# Nanobody side chains at the surface of toxin CcdB

The target was toxin CcdB from Sphingomonadaceae.

Target sequence: MARFGVYRARGSSVLLLDCQSDVVDLGRRLMVPLLPEAGAEIPARMPGLHPVFTIRSERLVMATHLMASVPDREIGAKLLSLSQEADQIMRAIDYLLSGY

Starting nanobody, numbered sequentially along the chain: ELQLVESGGGLVQAGGSLTVSCAASGDISSIYLIGWSRQAPGKERELVAEIIGRGYLVYADTVKGRFTISRDNAKNTLYLQMNSLKPEDTAMYYCAANPSAAAFAARHWGQGTQVTVSG

Modelled complex:
Amino acid sequence: MARFGVYRARGSSVLLLDCQSDVVDLGRRLMVPLLPEAGAEIPARMPGLHPVFTIRSERLVMATHLMASVPDREIGAKLLSLSQEADQIMRAIDYLLSGY
Amino acid sequence: ELQLVESGGGLVQAGGSLTVSCAASGDISSIYLIGWSRQAPGKERELVAEIIGRGYLVYADTVKGRFTISRDNAKNTLYLQMNSLKPEDTAMYYCAANPSAAAFAARHWGQGTQVTVSG
Repeated sequence: MARFGVYRARGSSVLLLDCQSDVVDLGRRLMVPLLPEAGAEIPARMPGLHPVFTIRSERLVMATHLMASVPDREIGAKLLSLSQEADQIMRAIDYLLSGY
Repeated sequence: ELQLVESGGGLVQAGGSLTVSCAASGDISSIYLIGWSRQAPGKERELVAEIIGRGYLVYADTVKGRFTISRDNAKNTLYLQMNSLKPEDTAMYYCAANPSAAAFAARHWGQGTQVTVSG
């Protein structure tokens, strides 16, 4: 698994964005769900906190405030990498954690 | 604590129909992520269908047009209506849920119900 990889949650429709450093191995990874924009219903949606990405022709919202530790066994197939969006992803995480 | 109990599995001929049910111990209308997965012998567990939030539906490509997921909030029950069944649909069918979006990593699974498609 690699940072900024997008993975399917095993046995679920949810995609997971890997936000954890590649040098830290704890048998779990810190992941942010990517939810369909049409059905996400995020009550306090903020563009800098909740960026939208197009993945396989679908608009998915990065639900940064729902970041969670996910066991490796629940992380399924890798679909792609968002490493080219690293600055936008890290700004969203920084905004959540520190307000900048 | 959320508990999920599947029922309604059984043996059915190819081309037939079957409905499986999942009874939830809590208010099913407040569950953020609830759906069905299946596991055939020797294969990994795979998504079948899922409801996200207030009603966004996702289906695996292999079941689109044949299966319908629904929930009955009054009965706290999730359903999977399976039509035009094929032998490759044979699997243990599991109900799964995440009570809230904030508890995404704490996924709850039922014990499963066996569906066997002969013929």

All structures here were predicted, and each mutation's effect on binding was computed from them rather than measured.

## CDR3 and CDR2 side chains

The first mutant, F104L, changed a residue in the binder's CDR3 loop, where Phe104 had rested against the target's Val14 and Leu16. The modelled interaction stayed about the same, so the starting design remained the running best. Leucine lay against the target's Pro33 instead, which suggests that a smaller hydrophobic side chain could find a comparable partner nearby.

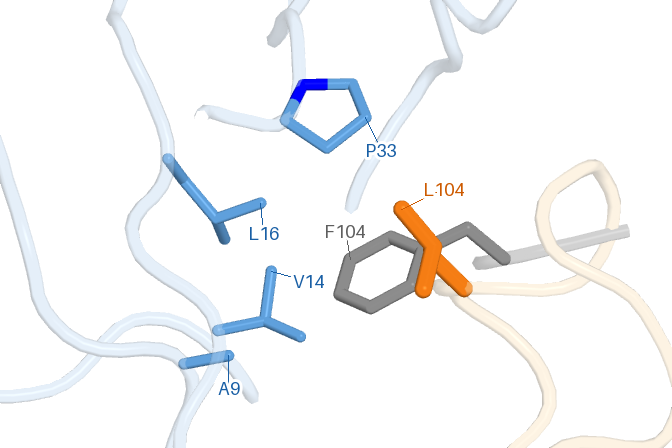
F104L near the target's Val14, Leu16 and Pro33, with the old side chain in gray, the new one in orange and target residues in blue. The close-ups each come from a single predicted structure, whose polar contacts are dashed; the text counts only contacts that most of the models share.

E50I+I52Y altered two CDR2 positions. Glu50 had packed against the target's loop residues Ser12 and Ser13, hydrogen bonding to both and to the Ser13 backbone, while Ile52 had touched the target's Pro36. The pair weakened the modelled interaction, and the mutant could not be placed reliably on the target. Isoleucine cannot make glutamate's side-chain hydrogen bonds, a plausible cost, but either mutation could have been responsible.

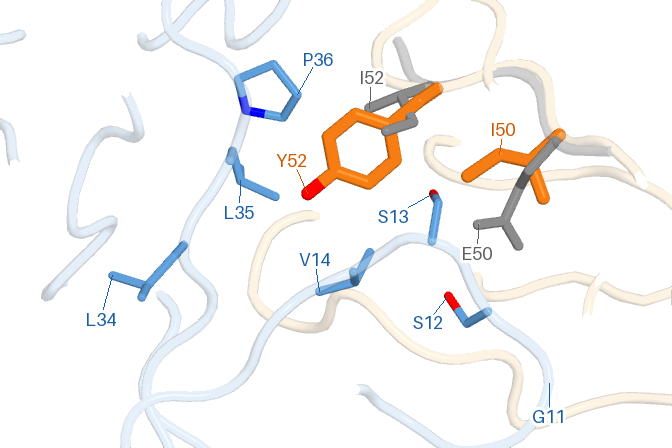
E50I+I52Y laid onto the earlier design's pose, beside the target's Ser12, Ser13 and Pro36.

In R54K, one positive CDR2 side chain replaced another. Arg54 had formed a salt bridge with Glu41 in a target loop. Predicted strength was essentially unchanged. Lysine lay against Glu41 without forming the bridge, a hint that this charge pair contributed little.

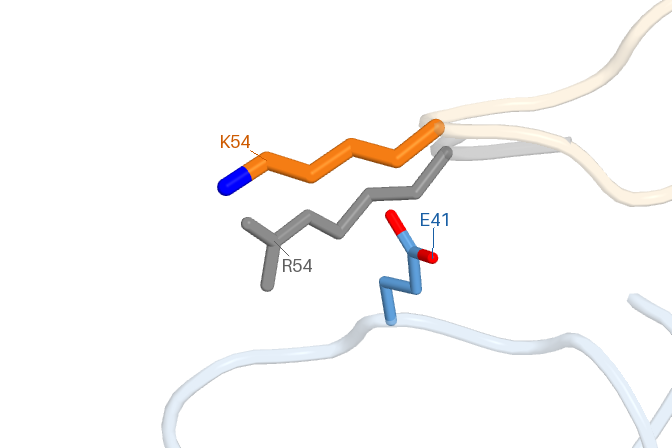
R54K beside the target's Glu41.

R54Y exchanged the same salt-bridging arginine for an uncharged aromatic residue, and the modelled interaction again held steady. Tyrosine packed against the target's Glu41 and hydrogen bonded to it, perhaps standing in for the salt bridge. Elsewhere, the binder's Glu50 stopped packing against the target's Ser13.

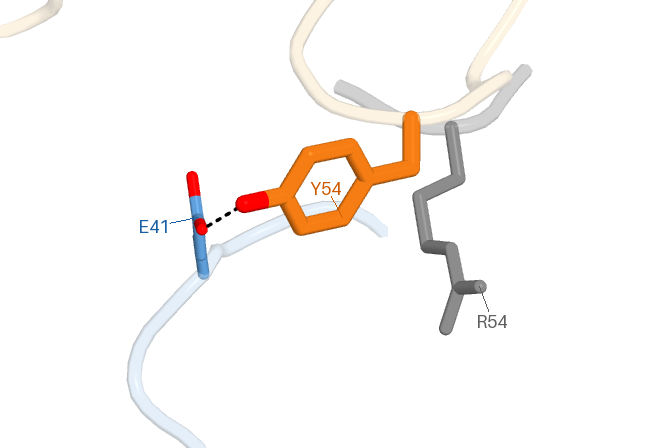
R54Y beside the target's Glu41.

With R54M, the arginine paired with the target's Glu41 gave way to a flexible, nonpolar chain. This made no appreciable difference to the modelled interaction. Methionine still leaned on Glu41, and the binder's Glu50 again lost its packing with the target's Ser13. Since lysine, tyrosine and methionine all served, reach may have mattered more here than charge. Exposed salt bridges often add little, because water already solvates both partners well.

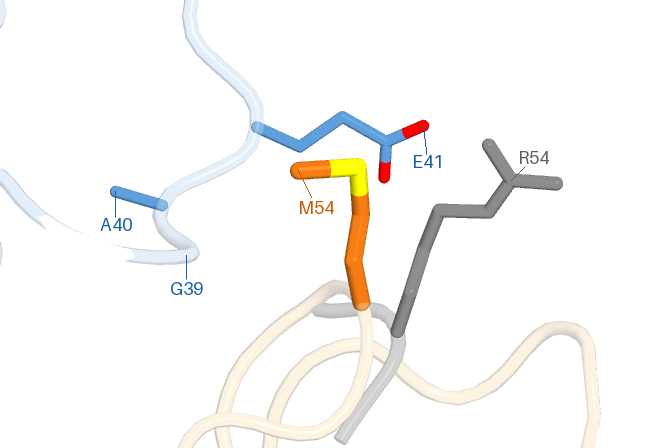
R54M with the target's Gly39, Ala40 and Glu41.

E50L+V58Q replaced the glutamate bonded to the target's Ser12 and Ser13, along with CDR2's Val58, which had sat against Ser13. The modelled interaction got weaker, and no trustworthy arrangement of the complex emerged. Putting a nonpolar residue at a polar position and the reverse may have mismatched the serine loop, although the two effects could not be separated.

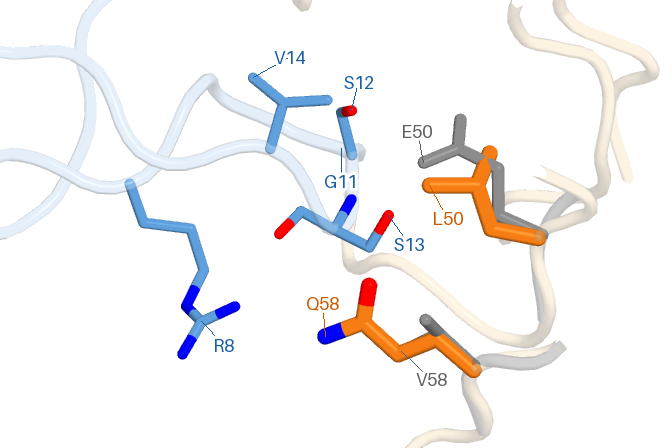
E50L+V58Q laid onto the earlier design's pose, near the target's Arg8, Ser12 and Ser13.

F104S put a small polar residue in place of the CDR3 ring that contacted the target's Val14 and Leu16. The modelled interaction was about as strong as before. Serine only grazed the target's Ala68 and Ser69, but the binder's Ala101 gained contact with target Leu35, and its Ala103 with target Pro33 and Ala68. These neighbours may have compensated. As with leucine, the result suggested that the ring was dispensable in this design.

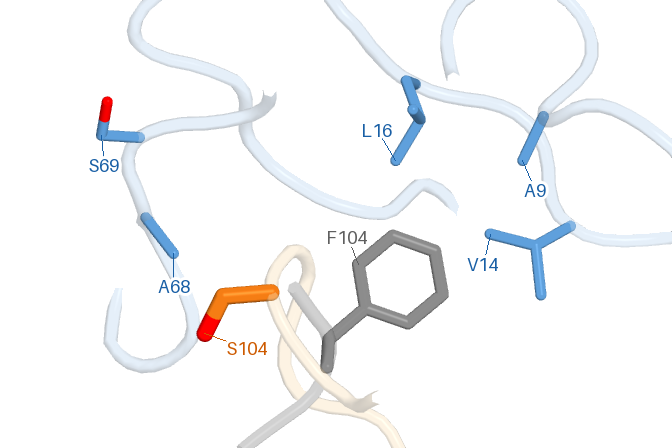
F104S among the target's Val14, Leu16, Ala68 and Ser69.

I52Y+V58N changed the CDR2 residues that touched the target's Pro36 and Ser13, respectively. A weaker modelled interaction followed, with a placement too uncertain for contacts to explain it. Glu50 was intact here, so mutating its neighbours was enough to do harm. Neither I52Y nor V58N was tested alone, which left the share of each unknown.

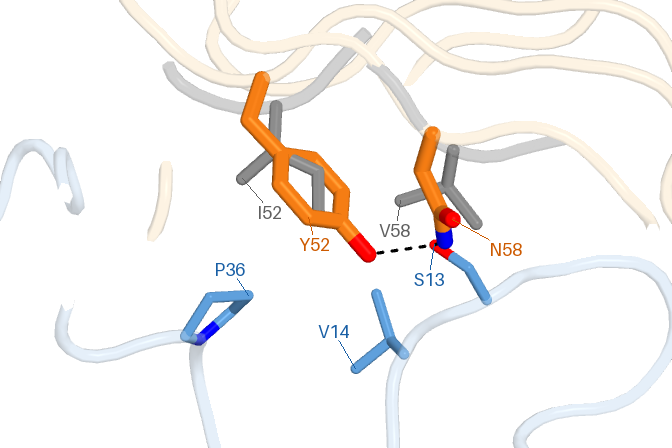
I52Y+V58N near the target's Ser13, Val14 and Pro36.

## Around the target's Val70, Val14 and Leu35

A105L lengthened a CDR3 alanine that had only brushed the target's Ser69 and Val70. The modelled interaction grew stronger, and this mutant became the running best. Leu105 packed against Val70 on a target strand, probably burying nonpolar surface that alanine's methyl group could scarcely reach. The binder's Glu44 and Phe104 also gained packing with the target's Arg10 and Leu66, respectively, while its Leu33 loosened from target Val14.

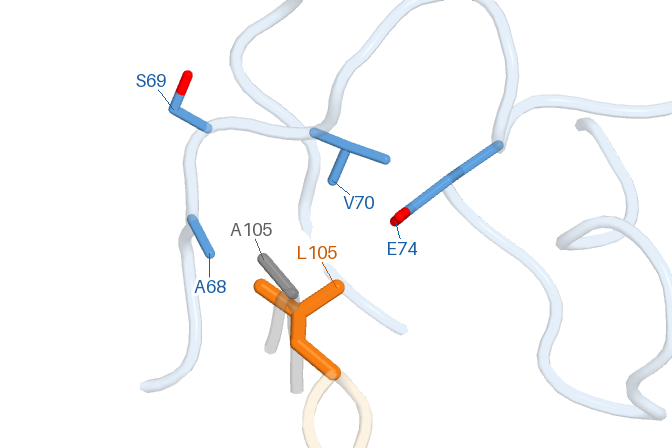
A105L beside the target's Ala68, Ser69 and Val70.

On the A105L background, L33T changed a CDR1 leucine that made only glancing contact with the target's Ser13 and Val14. It weakened the modelled interaction and left the binder's position uncertain. Such sparse contacts do not explain the loss. Leu33 may have supported neighbouring binder loops, a role that target contacts would not reveal.

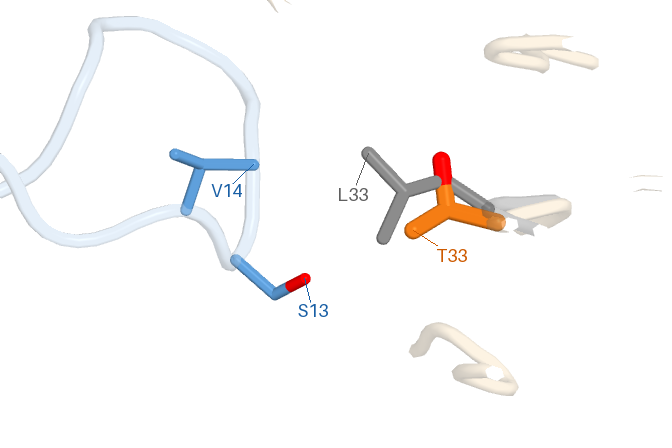
L33T near the target's Ser13 and Val14.

I52W+A101M enlarged two side chains: Ile52 in CDR2, which rested on the target's Pro36, and Ala101 in CDR3, which only just reached the target's Leu35 and Leu66. Together they strengthened the modelled interaction, and both joined A105L in the running best.

Trp52 spread across the target's Val14, Leu35, Pro36 and Gly39 and hydrogen bonded to its Ser13, while Met101 settled against target Leu35 and Leu66. Nearby packing shifted too, with the binder's Tyr56 reaching target Gly39 and its Glu50 trading target Ser13 for Ser12. Tryptophan offers a broad nonpolar face and a ring NH, which plausibly suit a hydrophobic patch edged by serine, and methionine can bend to fit against leucines. The gain nevertheless belonged to the pair.

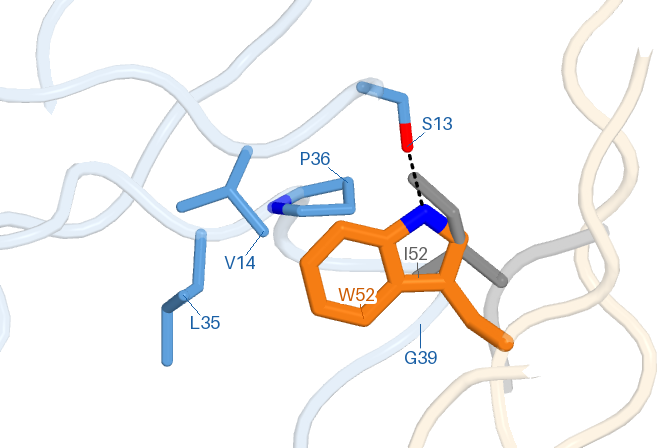
I52W with the target's Ser13, Val14, Leu35, Pro36 and Gly39.

## CDR2 and CDR3 along the target's serine loop

W52F kept an aromatic ring where tryptophan had bonded to the target's Ser13 and covered the patch around Leu35 and Pro36. The modelled interaction came out weaker than that of the running best. Phenylalanine retained only Pro36, and a new contact between the binder's Trp109 and the target's Gly11 did not make up the difference. Because Met101 stayed in place, this comparison showed that tryptophan itself mattered, probably through its larger surface, its hydrogen bond or both.

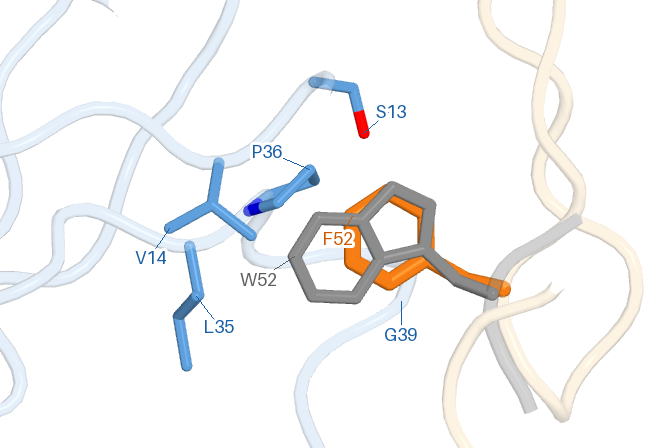
W52F against the target's Ser13, Val14, Leu35 and Pro36.

R107E reversed the charge of a CDR3 arginine that had hydrogen bonded to the backbone of the target's Gly11 and lain against Ser12. The modelled interaction became far weaker, with no dependable binding geometry. Glutamate is shorter and cannot donate a hydrogen bond to a backbone carbonyl. It may also have brought unwelcome negative charge to a loop already engaged by the binder's Glu50.

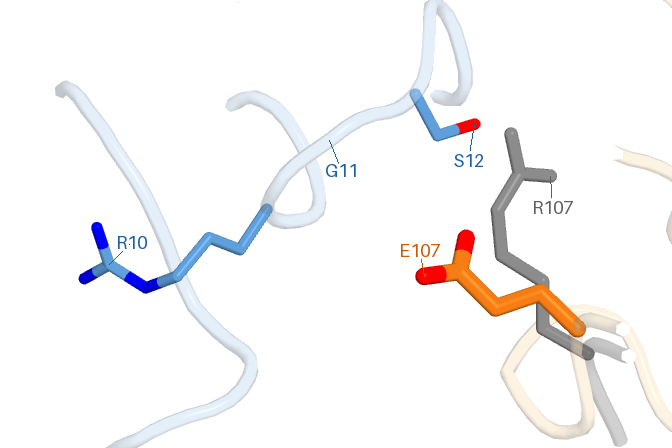
R107E beside the target's Arg10, Gly11 and Ser12.

W52D substituted a short acid for the tryptophan spanning the target's Ser13 and the adjoining hydrophobic patch. This weakened the modelled interaction. Asp52 kept no consistent contact with the target, and the binder's Glu50 and Tyr56 lost their packing with target Ser12 and Gly39, although its Leu47 gained target Gly11. A small charged group was presumably poor cover for a largely nonpolar surface.

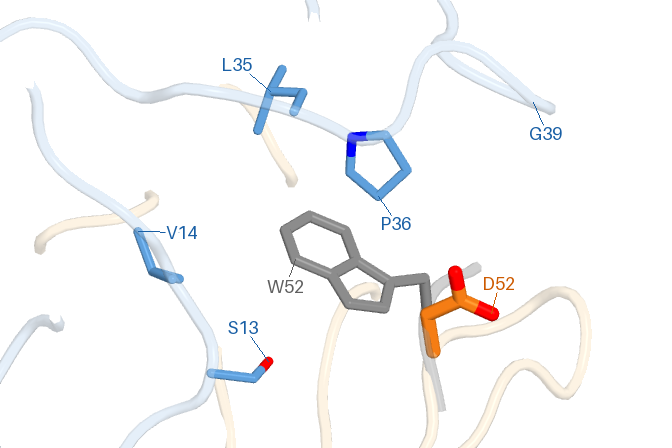
W52D with the target's Ser13, Leu35, Pro36 and Gly39.

In R107D, aspartate took the place of the arginine contacting the target's Gly11 and Ser12. The result was a much weaker modelled interaction and no reliable placement. Both acids thus fared alike, but each changed length, charge and hydrogen bonding at once, so the decisive property of arginine remained unclear.

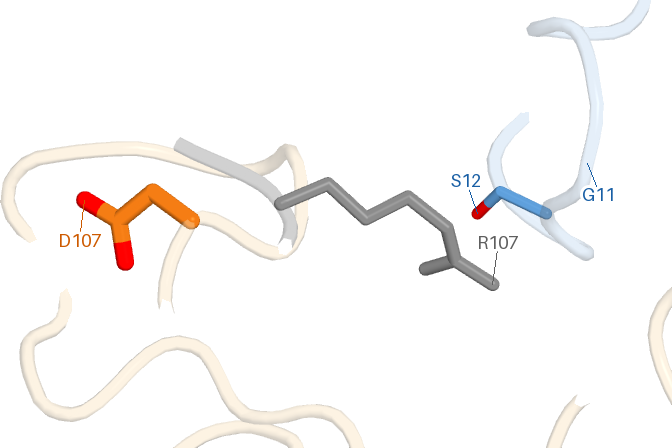
R107D beside the target's Gly11 and Ser12.

E50T shortened the CDR2 residue that packed against the target's Ser12 and hydrogen bonded to the side chain and backbone of Ser13. The modelled interaction weakened sharply, and the complex could not be predicted with confidence. This single mutation isolated the importance of Glu50, as the earlier pairs could not. Threonine is polar, but it probably lacked the reach and the carboxylate needed to hold the loop.

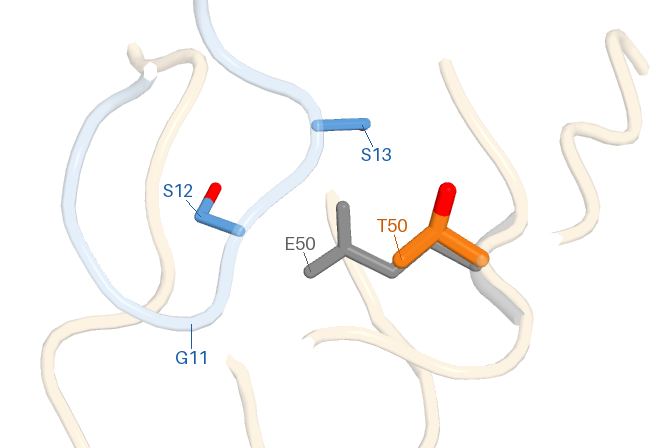
E50T laid onto the earlier design's pose, with the target's Gly11, Ser12 and Ser13.

## CDR1 and CDR2 near the target's Ala40 and Ser13

Y32A removed a CDR1 ring that lightly touched the target's Leu35 and Ala40. The modelled interaction became far stronger, and the mutation was carried into the running best.

Ala32 itself had no persistent target contact, so the visible changes lay elsewhere. The binder's Arg54 gave up its salt bridge with target Glu41 and formed a backbone-to-backbone hydrogen bond with target Gly39. Its Tyr56 gained packing with target Glu58, its Met101 traded target Leu66 for Val14, and its Arg107 lost the bond to the target's Gly11 backbone. One reading is that the bulky tyrosine had kept CDR2 from settling against the target's Gly39 loop. A side chain that contributes little can still restrict how its neighbours fit.

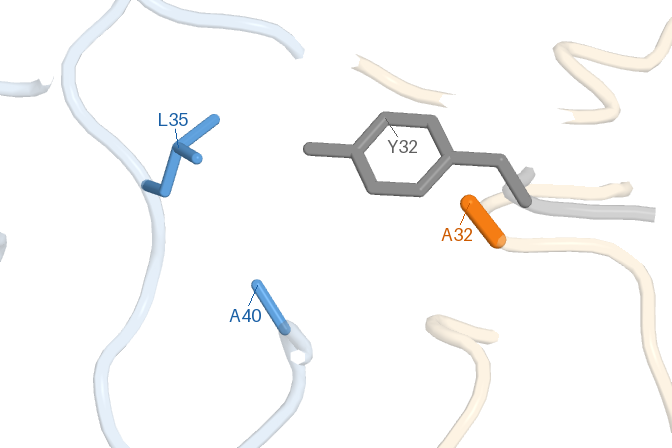
Y32A near the target's Leu35 and Ala40.

E50S+V58L shortened the binder's Glu50, which held the target's Ser12 and Ser13, and enlarged its Val58, which rested on Ser13. Against the new running best, the modelled interaction was far weaker. Ser50 still hydrogen bonded to Ser13 but lost the backbone bond and the Ser12 packing, while Leu58 merely skimmed the target's Ser13 and Glu58. This agreed with E50T in suggesting that a short hydroxyl side chain could not replace glutamate, though V58L may have contributed.

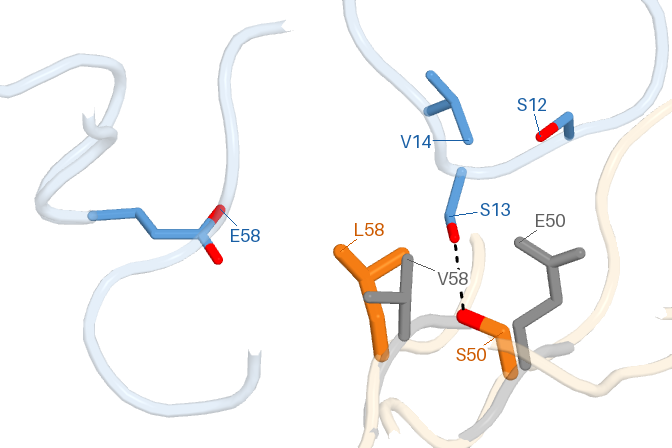
E50S+V58L with the target's Ser12, Ser13, Val14 and Glu58.

R54N changed an arginine that by now hydrogen bonded to the target's backbone at Glu37, Gly39 and Ala40 and packed against Gly39 and Glu41. The modelled interaction got weaker, so arginine stayed. Asparagine bonded to the backbone of the target's Ala38 and still touched Gly39, but lost the other contacts. It was probably too short to span the loop. The longer replacements had been tolerated when this position made different contacts, so their results might not transfer to this background.

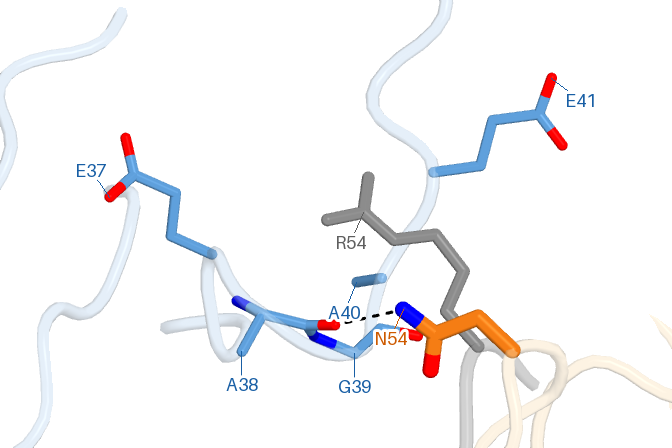
R54N along the target's Glu37, Ala38, Gly39, Ala40 and Glu41.

## The interface as a whole

The best design overall carried Y32A+I52W+A101M+A105L. Its interface was predicted with confidence, and its modelled interaction was far stronger than that of the starting nanobody.

Final sequence: ELQLVESGGGLVQAGGSLTVSCAASGDISSIALIGWSRQAPGKERELVAEIWGRGYLVYADTVKGRFTISRDNAKNTLYLQMNSLKPEDTAMYYCAANPSMAAFLARHWGQGTQVTVSG

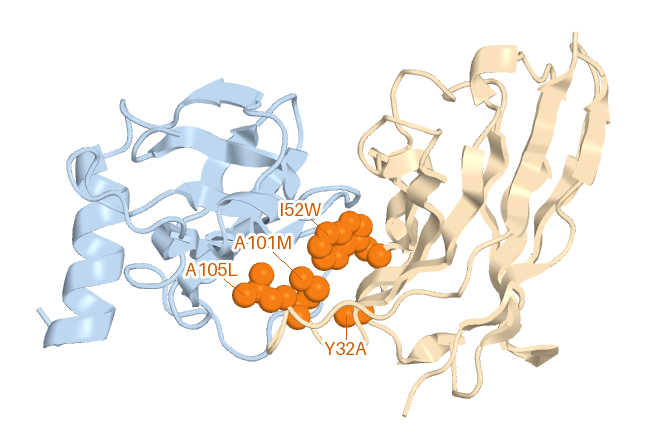
The whole final complex, with the target in pale blue, the binder in pale orange and the side chains that differ from the start as orange spheres.

Against this CcdB, the predictions favor long polar side chains at the target's Gly11 to Ser13 loop, namely the binder's Glu50 and Arg107. Framework residues Ser37, Glu44 and Leu47 also contacted this region, with Glu44 forming a salt bridge to target Arg10, but their importance was not tested.

Over the target's Val14, Leu35 and Pro36, the predictions favor broad hydrophobic cover from the binder's Trp52, which can also bond to target Ser13. Met101 accompanied it, though its own contribution was not isolated. They also favor leucine at binder position 105 to reach target Val70, a long side chain such as arginine at 54 along the target's Glu37 to Glu41 loop, and a small alanine at 32. Position 104 was permissive in the starting design.

The changes that the predictions disfavor in the binder are acids at 107, short replacements for Glu50, phenylalanine or aspartate in place of Trp52, threonine at 33 and asparagine at 54. Nonpolar residues at 50 and replacements for Val58 appeared only in double mutants, all with weaker modelled interactions, so keeping glutamate and valine there is the cautious choice.